# A nanobody against a Trm112p-like protein

The target is a Trm112p-like protein from Thermoproteota, possibly a single domain of it: MYMTLDVLACPYCKDEGFPLKLYVIEKKKVKRKRPPKEKPYCELYCGYLGKYLKDVRDPPCEQCLDEEVVTGVLVCPKCGRWFPIIDGIPHMLPDELRNKEEDLKFLRKYKDLLPEEVLSGKPWGIK

The starting binder is a nanobody (VHH) of 113 residues: DVQLQASGGGSVQAGGSLRLSCVASQNTSFYSLTGWYRQVPGSQRERVALISNGNIDYAGSVEGRFTISRDNAKNSIYLQMNNLKPEDSAVYYCRAVSSGDYWGQGTQVTVSS

Structure prediction before any mutation:
């Protein structure tokens, strides 16, 4: 998930919806094979630190590879749309393909762990 | 297993400042989400401030007055509270989420008019 943030953008805002903000609710340790190249493995953005690589001297890629985001939320910095991460998968759907009832259920389940910008966010919130 | 020890509470006059601290038994870079919550007796616990992945969010009632920060070298999470109001009086709890969901024991803040 963290490395996916290097290439993942808002489906509405495209390039202006990059990088997405990440709020991590649940994560786990995992064992992964290292890429067959030298660090850093990303090109533009370190999703683990939440910073552009040009602003990072030595990104902690080994720590990044040892972790997986299980549950979280992505937020577009341009339009403020939120997208859930469920079972490690970002659900980057346009509004017309989203299920409002399931989305609100997700927000209620994690209400105490979510920021205000998500709880009152787009395409809908619980506040 | 994570243990959180909250401190820094006390009594101050309105307009005053306090700094809350929360020391974790494990390195704070390990946590996916850290934050401060508060509770007045008879009310639900409310979220005050969160940090996750370099992103910070505040409750509207404290924005501009409170600052959350994290010092991974000291395994500590802080809440700097400025321009305190009587409405800020509560027990303040730190929280850390990783593979589990952990709470500090709370520290009392009392703001007198």
């Amino acid at each position: 998930m963290y490395m996916t943030l290097d290439v993942l953008a808002c489906p509405y805002c495209k390039d202006e919806g990059f990088p997405l903000k990440l709020y991590v609710i649940e994560k786990k340790k995992v064992k992964r094979k290292r890429p067959p190249k030298e660090k850093p493995y990303c090109e533009l953005y370190c999703g683990y630190l939440g910073k552009y690589l040009k602003d990072v001297r030595d990104p902690p890629c080994e720590q990044c590879l040892d972790e997986e985001v299980v549950t979280g939320v992505l937020v577009c910095p341009k339009c403020g749309r939120w997208f859930p991460i469920i079972d490690g998968i970002p659900h980057m759907l346009p509004d017309e393909l989203r299920n409002k009832e399931e989305d609100l259920k997700f927000l209620r389940k994690y209400k105490d762990l979510l920021p205000e910008e998500v709880l009152s966010g787009k395409p809908w919130g619980i506040k | 297993d994570v243990q959180l020890q909250a401190s820094g509470g006390g009594s101050v006059q309105a307009g005053g400042s306090l700094r809350l601290s929360c020391v974790a038994s494990q390195n704070t870079s390990f946590y996916s989400l850290t934050g401060w919550y508060r509770q007045v007796p008879g009310s639900q616990r409310e979220r005050v401030a969160l940090i996750s992945n370099g992103n910070i969010d505040y409750a509207g009632s404290v924005e501009g007055r409170f600052t959350i920060s994290r010092d991974n070298a000291k395994n500590s999470i802080y809440l700097q509270m400025n321009n305190l109001k009587p409405e800020d009086s509560a027990v303040y709890y730190c929280r850390a989420v990783s593979s589990g969901d952990y709470w500090g024991q709370g520290t009392q803040v009392t703001v007198s008019s």

## The site

The site on the target combines a strand from Lys21 to Lys27, a loop around Gly47 and Leu49, and a partly helical stretch from Asp112 to Glu116. The binder's CDR1 and CDR2 lie along the strand, while its framework residues Tyr37 and Arg47 meet Asp112 and Glu116, respectively. Numbering runs sequentially along each chain, without an antibody scheme, and all replacements are in the binder.

Computation, rather than measurement, supplies every structure here and decides whether a change strengthens, weakens or maintains binding.

## CDR1, CDR3 and the target strand

Owing to R95Y/S98T in CDR3, the predicted complex weakens greatly. Binder Arg95 rests against target Leu113, and binder Ser98 only grazes target Glu26 and Lys27. The new design has no reliable placement, so neither replacement can be singled out.

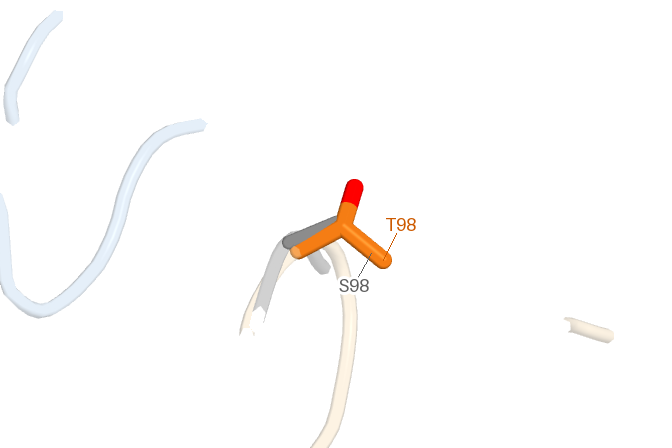
S98T overlaid on the earlier pose, with the old side chain gray, the new one orange, and no target residue (blue in the close-ups) near enough to draw. These views use one predicted model apiece and draw its polar contacts as dashes; some don't hold up in repeat predictions, and the text doesn't count them.

Following S32R/S98R, the target is expected to be bound far worse than by the starting design. Ser32 in CDR1 lies against target Val24 and Lys27. The two arginines would bring bulk and positive charge to a lysine-rich stretch, which may explain why no dependable pose emerges.

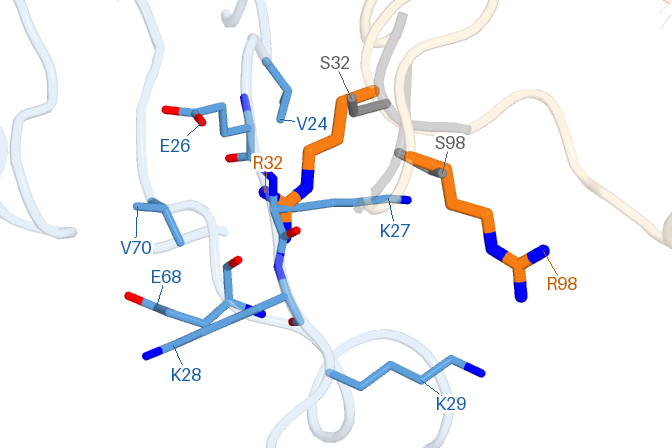
S32R/S98R overlaid on the earlier pose, near target Val24 and Glu26 to Lys29.

The S32I form of the binder is predicted to grip the target far less tightly. A hydrophobic neighbour for target Val24 might seem suitable, yet this one replacement leaves the pose uncertain. A branched side chain without serine's hydroxyl probably fits poorly so near the strand.

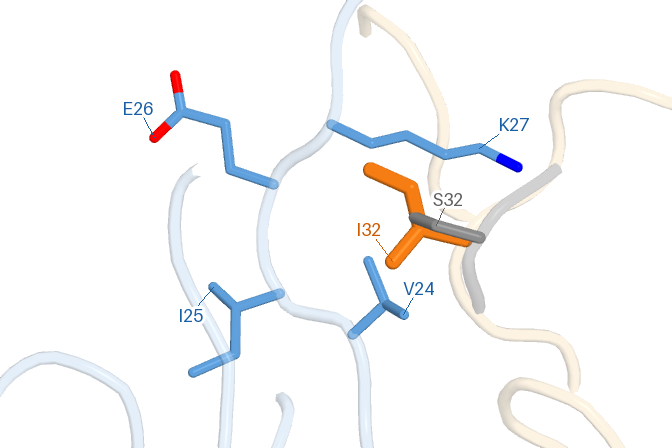
S32I beside target Val24, Ile25, Glu26 and Lys27.

Per the model, binding after Y31F moves sharply upward, and this becomes the best design so far. Either ring at this CDR1 position only brushes target Lys27. Elsewhere, binder Arg47 gains packing against target Glu116, while binder Phe30 leaves target Lys29. These small shifts do not explain why removing a hydroxyl helps so much.

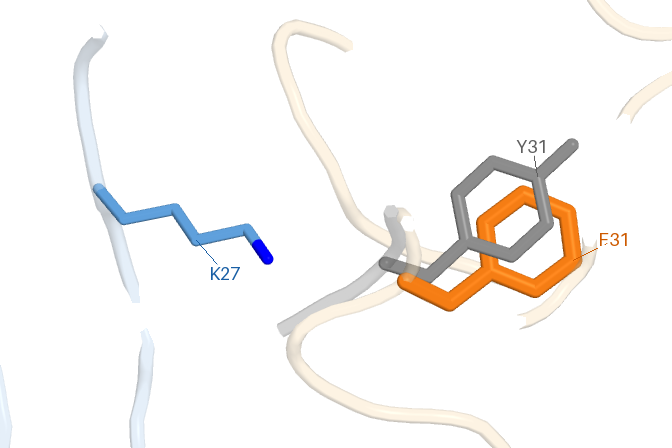
Y31F beside target Lys27.

## CDR2 and the neighbouring loops

Owing to L50V/D57H in CDR2, the modelled complex weakens greatly relative to the Y31F design. Binder Leu50 touches target Leu114, while binder Asp57 lies against target Pro115 and Glu116 and hydrogen-bonds to the latter's backbone. No trustworthy pose remains. Valine's shorter reach or the loss of the carboxylate could be responsible, even though Asp57 sits near the like charge of target Glu117.

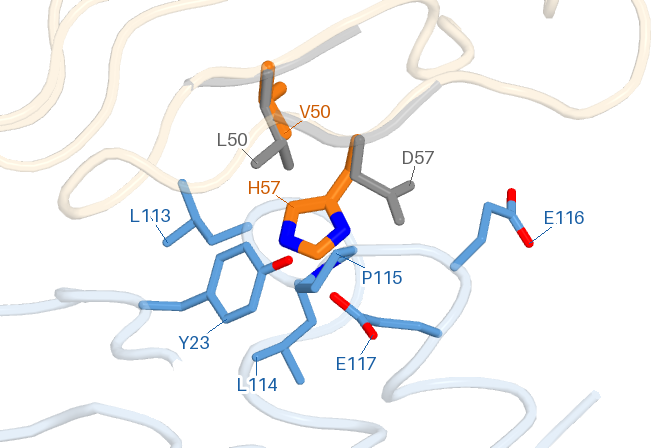
L50V/D57H overlaid on the earlier pose, near target Tyr23 and Leu113 to Glu117.

Following F30L/S32A/L33I in CDR1, the target is predicted to be bound worse than by the best design so far. Binder Ala32 keeps serine's neighbours, and Ile33 adds target Val24 and Ile25 to its contact with Leu113. Position 30, however, loses its backbone hydrogen bond to target Lys27. The wider hydrophobic contact apparently fails to offset the costs of the combination.

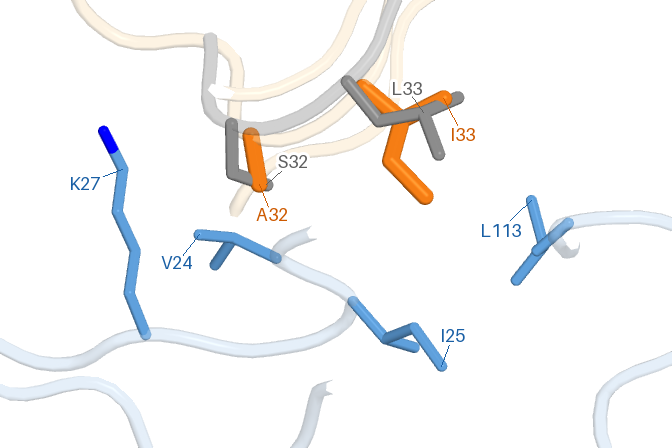
S32A and L33I beside target Val24, Ile25, Lys27 and Leu113.

The N53T/N55W/R95W form is expected to grip far less tightly, and it cannot be placed with any certainty. The binder's Asn53 hydrogen-bonds to the target backbone at Gly47 and Tyr48, and Asn55 does so at Leu22. Small amides suit exposed backbone, so losing them is a plausible cause, though tryptophan's bulk at position 95 may contribute.

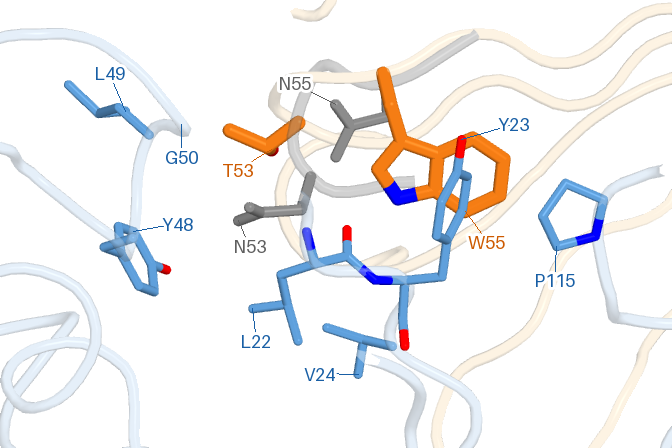
N53T and N55W overlaid on the earlier pose, near target Leu22 to Val24 and Tyr48 to Gly50.

Per the model, binding after F31Y/S52Y/D57V moves steeply downward, with no convincing pose. This design reverses the favorable Y31F and replaces two CDR2 residues that hydrogen-bond to target backbone, Ser52 at Val24 and Asp57 at Glu116. The share of each replacement is unknown.

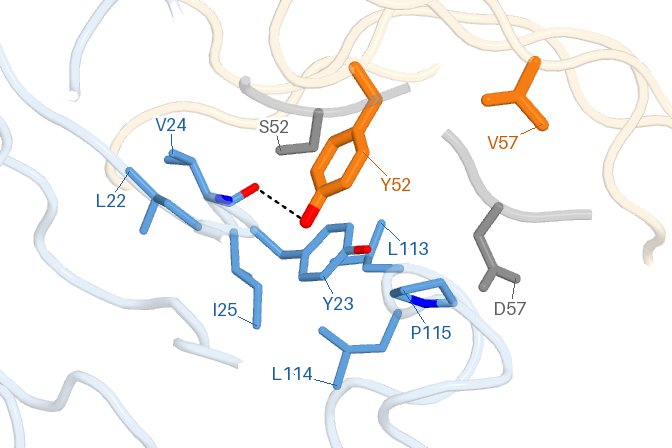
S52Y and D57V beside target Leu22 to Ile25 and Leu113 to Pro115.

## Around the target's Ile25 and Leu113

Owing to F30E/V97Y, the predicted complex strengthens, and both replacements join Y31F in the best design so far. Val97 in CDR3 scarcely reaches target Ile25 and Leu113, whereas tyrosine's larger ring lies against both. Binder Glu30 preserves the backbone hydrogen bond to target Lys27. Binder Ser32 now touches target Ile25 and hydrogen-bonds to its backbone, and binder Arg95 forms a salt bridge with target Asp112. The ring looks useful, but the two replacements cannot be separated here.

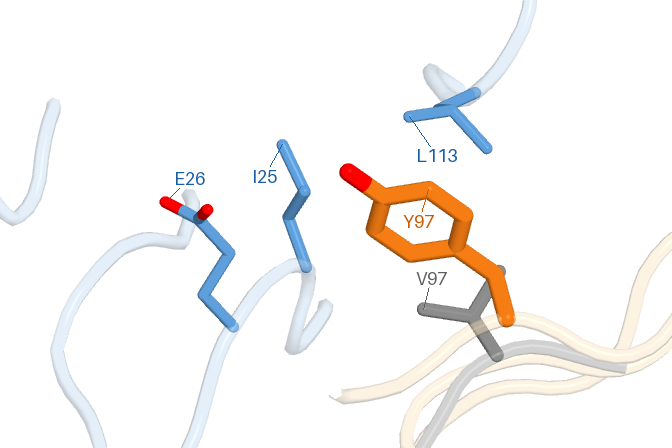
V97Y beside target Ile25, Glu26 and Leu113.

Following S32A/L33V/S52Y, the target is expected to be bound worse than by the best design so far. Binder Val33 adds a contact with target Ile25. Binder Tyr52 spans target Tyr23, Ile25, Leu113 and Pro115, exchanging serine's backbone partner, Val24, for Leu113. Against these gains, Ala32 has no hydroxyl and loses the hydrogen bond to target Ile25, and binder Glu30 loses its bond to Lys27.

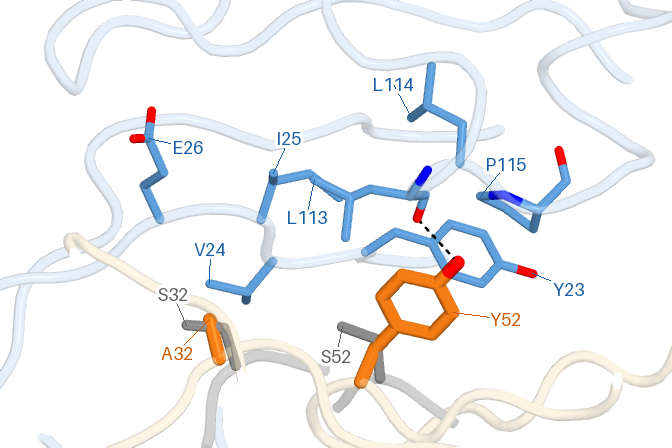
S32A and S52Y beside target Tyr23 to Glu26 and Leu113 to Pro115.

The N53F/G54D/Y97S form is predicted to grip far less tightly and has no well-defined pose. It removes the binder amide that bonds to target Gly47, puts a charge on a CDR2 position near target Leu49, and takes the ring away from target Ile25 and Leu113. Any of these could be costly.

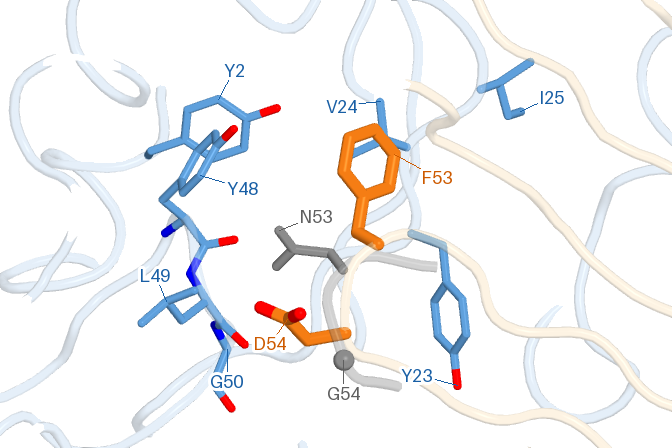
N53F and G54D overlaid on the earlier pose, near target Tyr23 to Ile25 and Tyr48 to Gly50.

Per the model, binding after Y97N moves downward. The asparagine hydrogen-bonds to the backbone of target Ile25 but gives up the ring's packing against Ile25 and Leu113, and binder Arg95 loses its salt bridge. This isolated replacement suggests that covering the hydrophobic pair is worth more than a new polar contact.

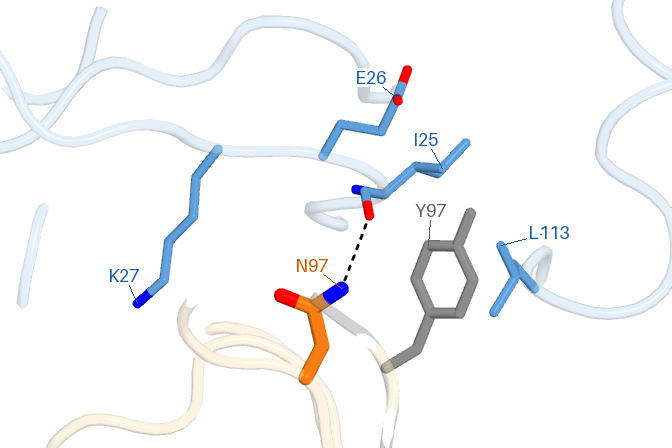
Y97N beside target Ile25, Glu26, Lys27 and Leu113.

## CDR2 between the target's loop, strand and helix

Owing to G54R, the modelled complex weakens. Binder Gly54 hardly touches target Leu49, whereas arginine reaches target Leu22 and hydrogen-bonds to the backbone of Tyr48. However, binder Leu50 and Ser52 both leave target Tyr23, and binder Glu30 loses its bond to Lys27. Accommodating a side chain here seems to shift the rest of the interface.

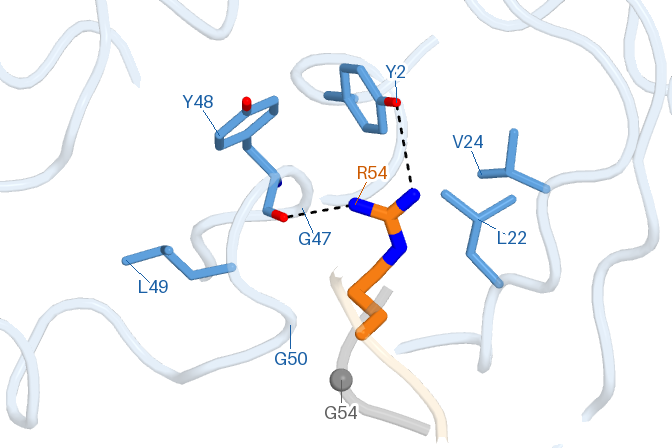
G54R beside target Leu22, Val24 and Gly47 to Gly50.

Following L50S/N53D/N55P, the target is predicted to be bound far worse than by the best design so far. Leu50 touches target Tyr23 and Pro115, but serine holds no lasting contact. Binder Asp53 trades the bond to target Gly47 for contacts that include a salt bridge with Lys27, while approaching the like charge of Glu67. Binder Pro55 cannot donate a hydrogen bond and loses the link to target Leu22, and binder Asp57 lets go of the Glu116 backbone.

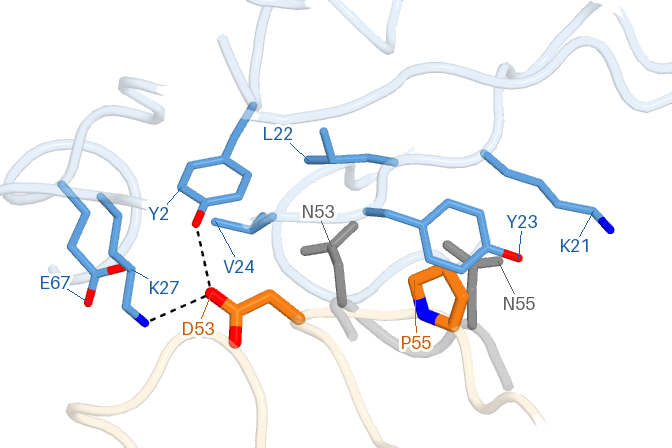
N53D and N55P near target Tyr2, Lys21 to Val24, Lys27 and Glu67.

The G54Y form is expected to grip far less tightly. The tyrosine lies along target Tyr48 to Gly50 and hydrogen-bonds to the backbone of Gly47, yet the same contacts with target Tyr23 and Lys27 disappear as with arginine. Two unlike side chains causing the same losses suggests that the loop needs glycine's small size or backbone freedom.

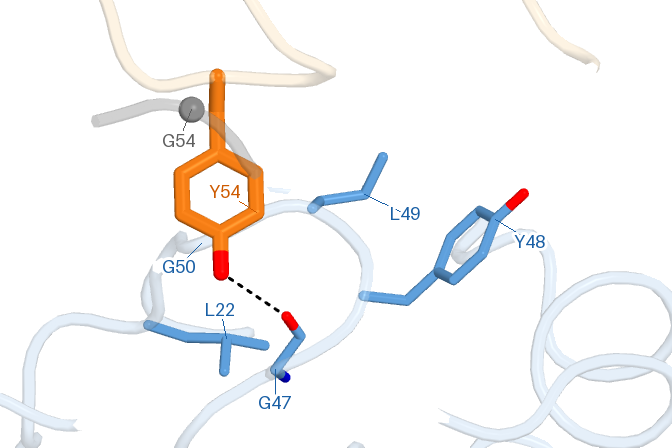
G54Y beside target Leu22 and Gly47 to Gly50.

Per the model, binding after S32Q/L50M/G54Q moves downward. Binder Gln32 keeps a hydrogen bond to the backbone of target Ile25, and Gln54 gains one to Tyr48. Binder Met50 only skims target Leu113 to Pro115, however, and Ser52 loses its hold on target Tyr23 and Val24. Filling position 54 again coincides with a looser fit on the strand, though it is not isolated here.

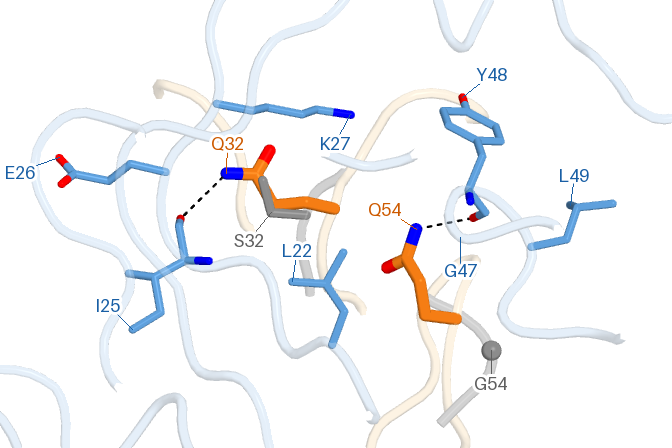
S32Q and G54Q near target Leu22, Ile25 to Lys27 and Gly47 to Leu49.

Owing to L33V/S52Y/S98N, the predicted complex strengthens, and all three replacements are kept. Binder Val33 and Tyr52 make the contacts they made alongside S32A. Where Ser98 merely grazes target Ile25, Asn98 lies against target Lys27 and hydrogen-bonds to its backbone. Binder Ser32 also bonds to that backbone, and Tyr97 to target Glu26, although Glu30 loses its bond. The contrast with S32A/L33V/S52Y points to keeping Ser32, gaining Asn98, or both.

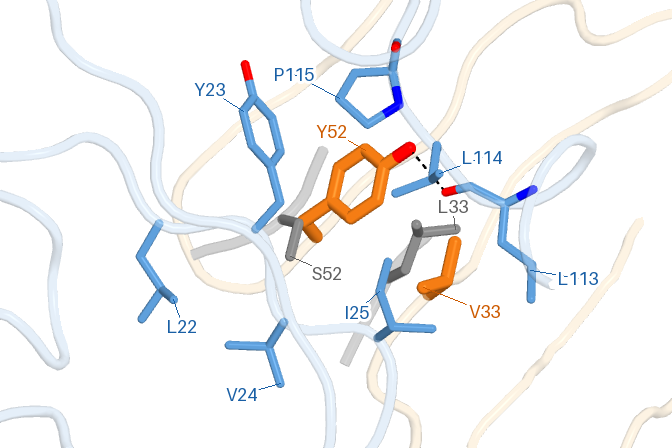
L33V and S52Y beside target Leu22 to Ile25 and Leu113 to Pro115.

## The assembled interface

The best design overall carries F30E/Y31F/L33V/S52Y/V97Y/S98N and is predicted to bind far better than the starting design: DVQLQASGGGSVQAGGSLRLSCVASQNTSEFSVTGWYRQVPGSQRERVALIYNGNIDYAGSVEGRFTISRDNAKNSIYLQMNNLKPEDSAVYYCRAYNSGDYWGQGTQVTVSS

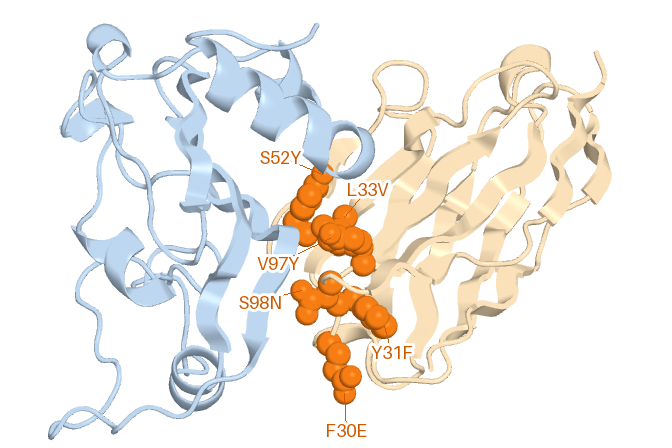
The final complex, with the target pale blue, the binder pale orange and the side chains that differ from the start as orange spheres.

The predictions favor a binder that covers the target's hydrophobic Tyr23, Ile25, Leu113 and Pro115 with tyrosines at positions 52 and 97, supported by Val33 and Leu50. They also favor small polar residues that hydrogen-bond to the exposed strand backbone: binder Asn55 to Leu22, Asn53 to Val24, Ser32 to Ile25 and Lys27, and Asn98 to Lys27. At the helical stretch, binder Tyr37 bonds to the backbone of target Asp112, Arg47 pairs with Glu116, and Asp57 bonds to that residue's backbone. Phenylalanine is preferred over tyrosine at position 31, for reasons the contacts leave open.

The clearest things to avoid are a bulky side chain at binder position 54, isoleucine at 32, and a small polar residue in place of the ring at 97. Designs replacing Leu50, Asn53, Asn55, Asp57 or Arg95 also fare worse, though only combinations test them. In these models, a new contact is worth little when it displaces the binder from the target's strand.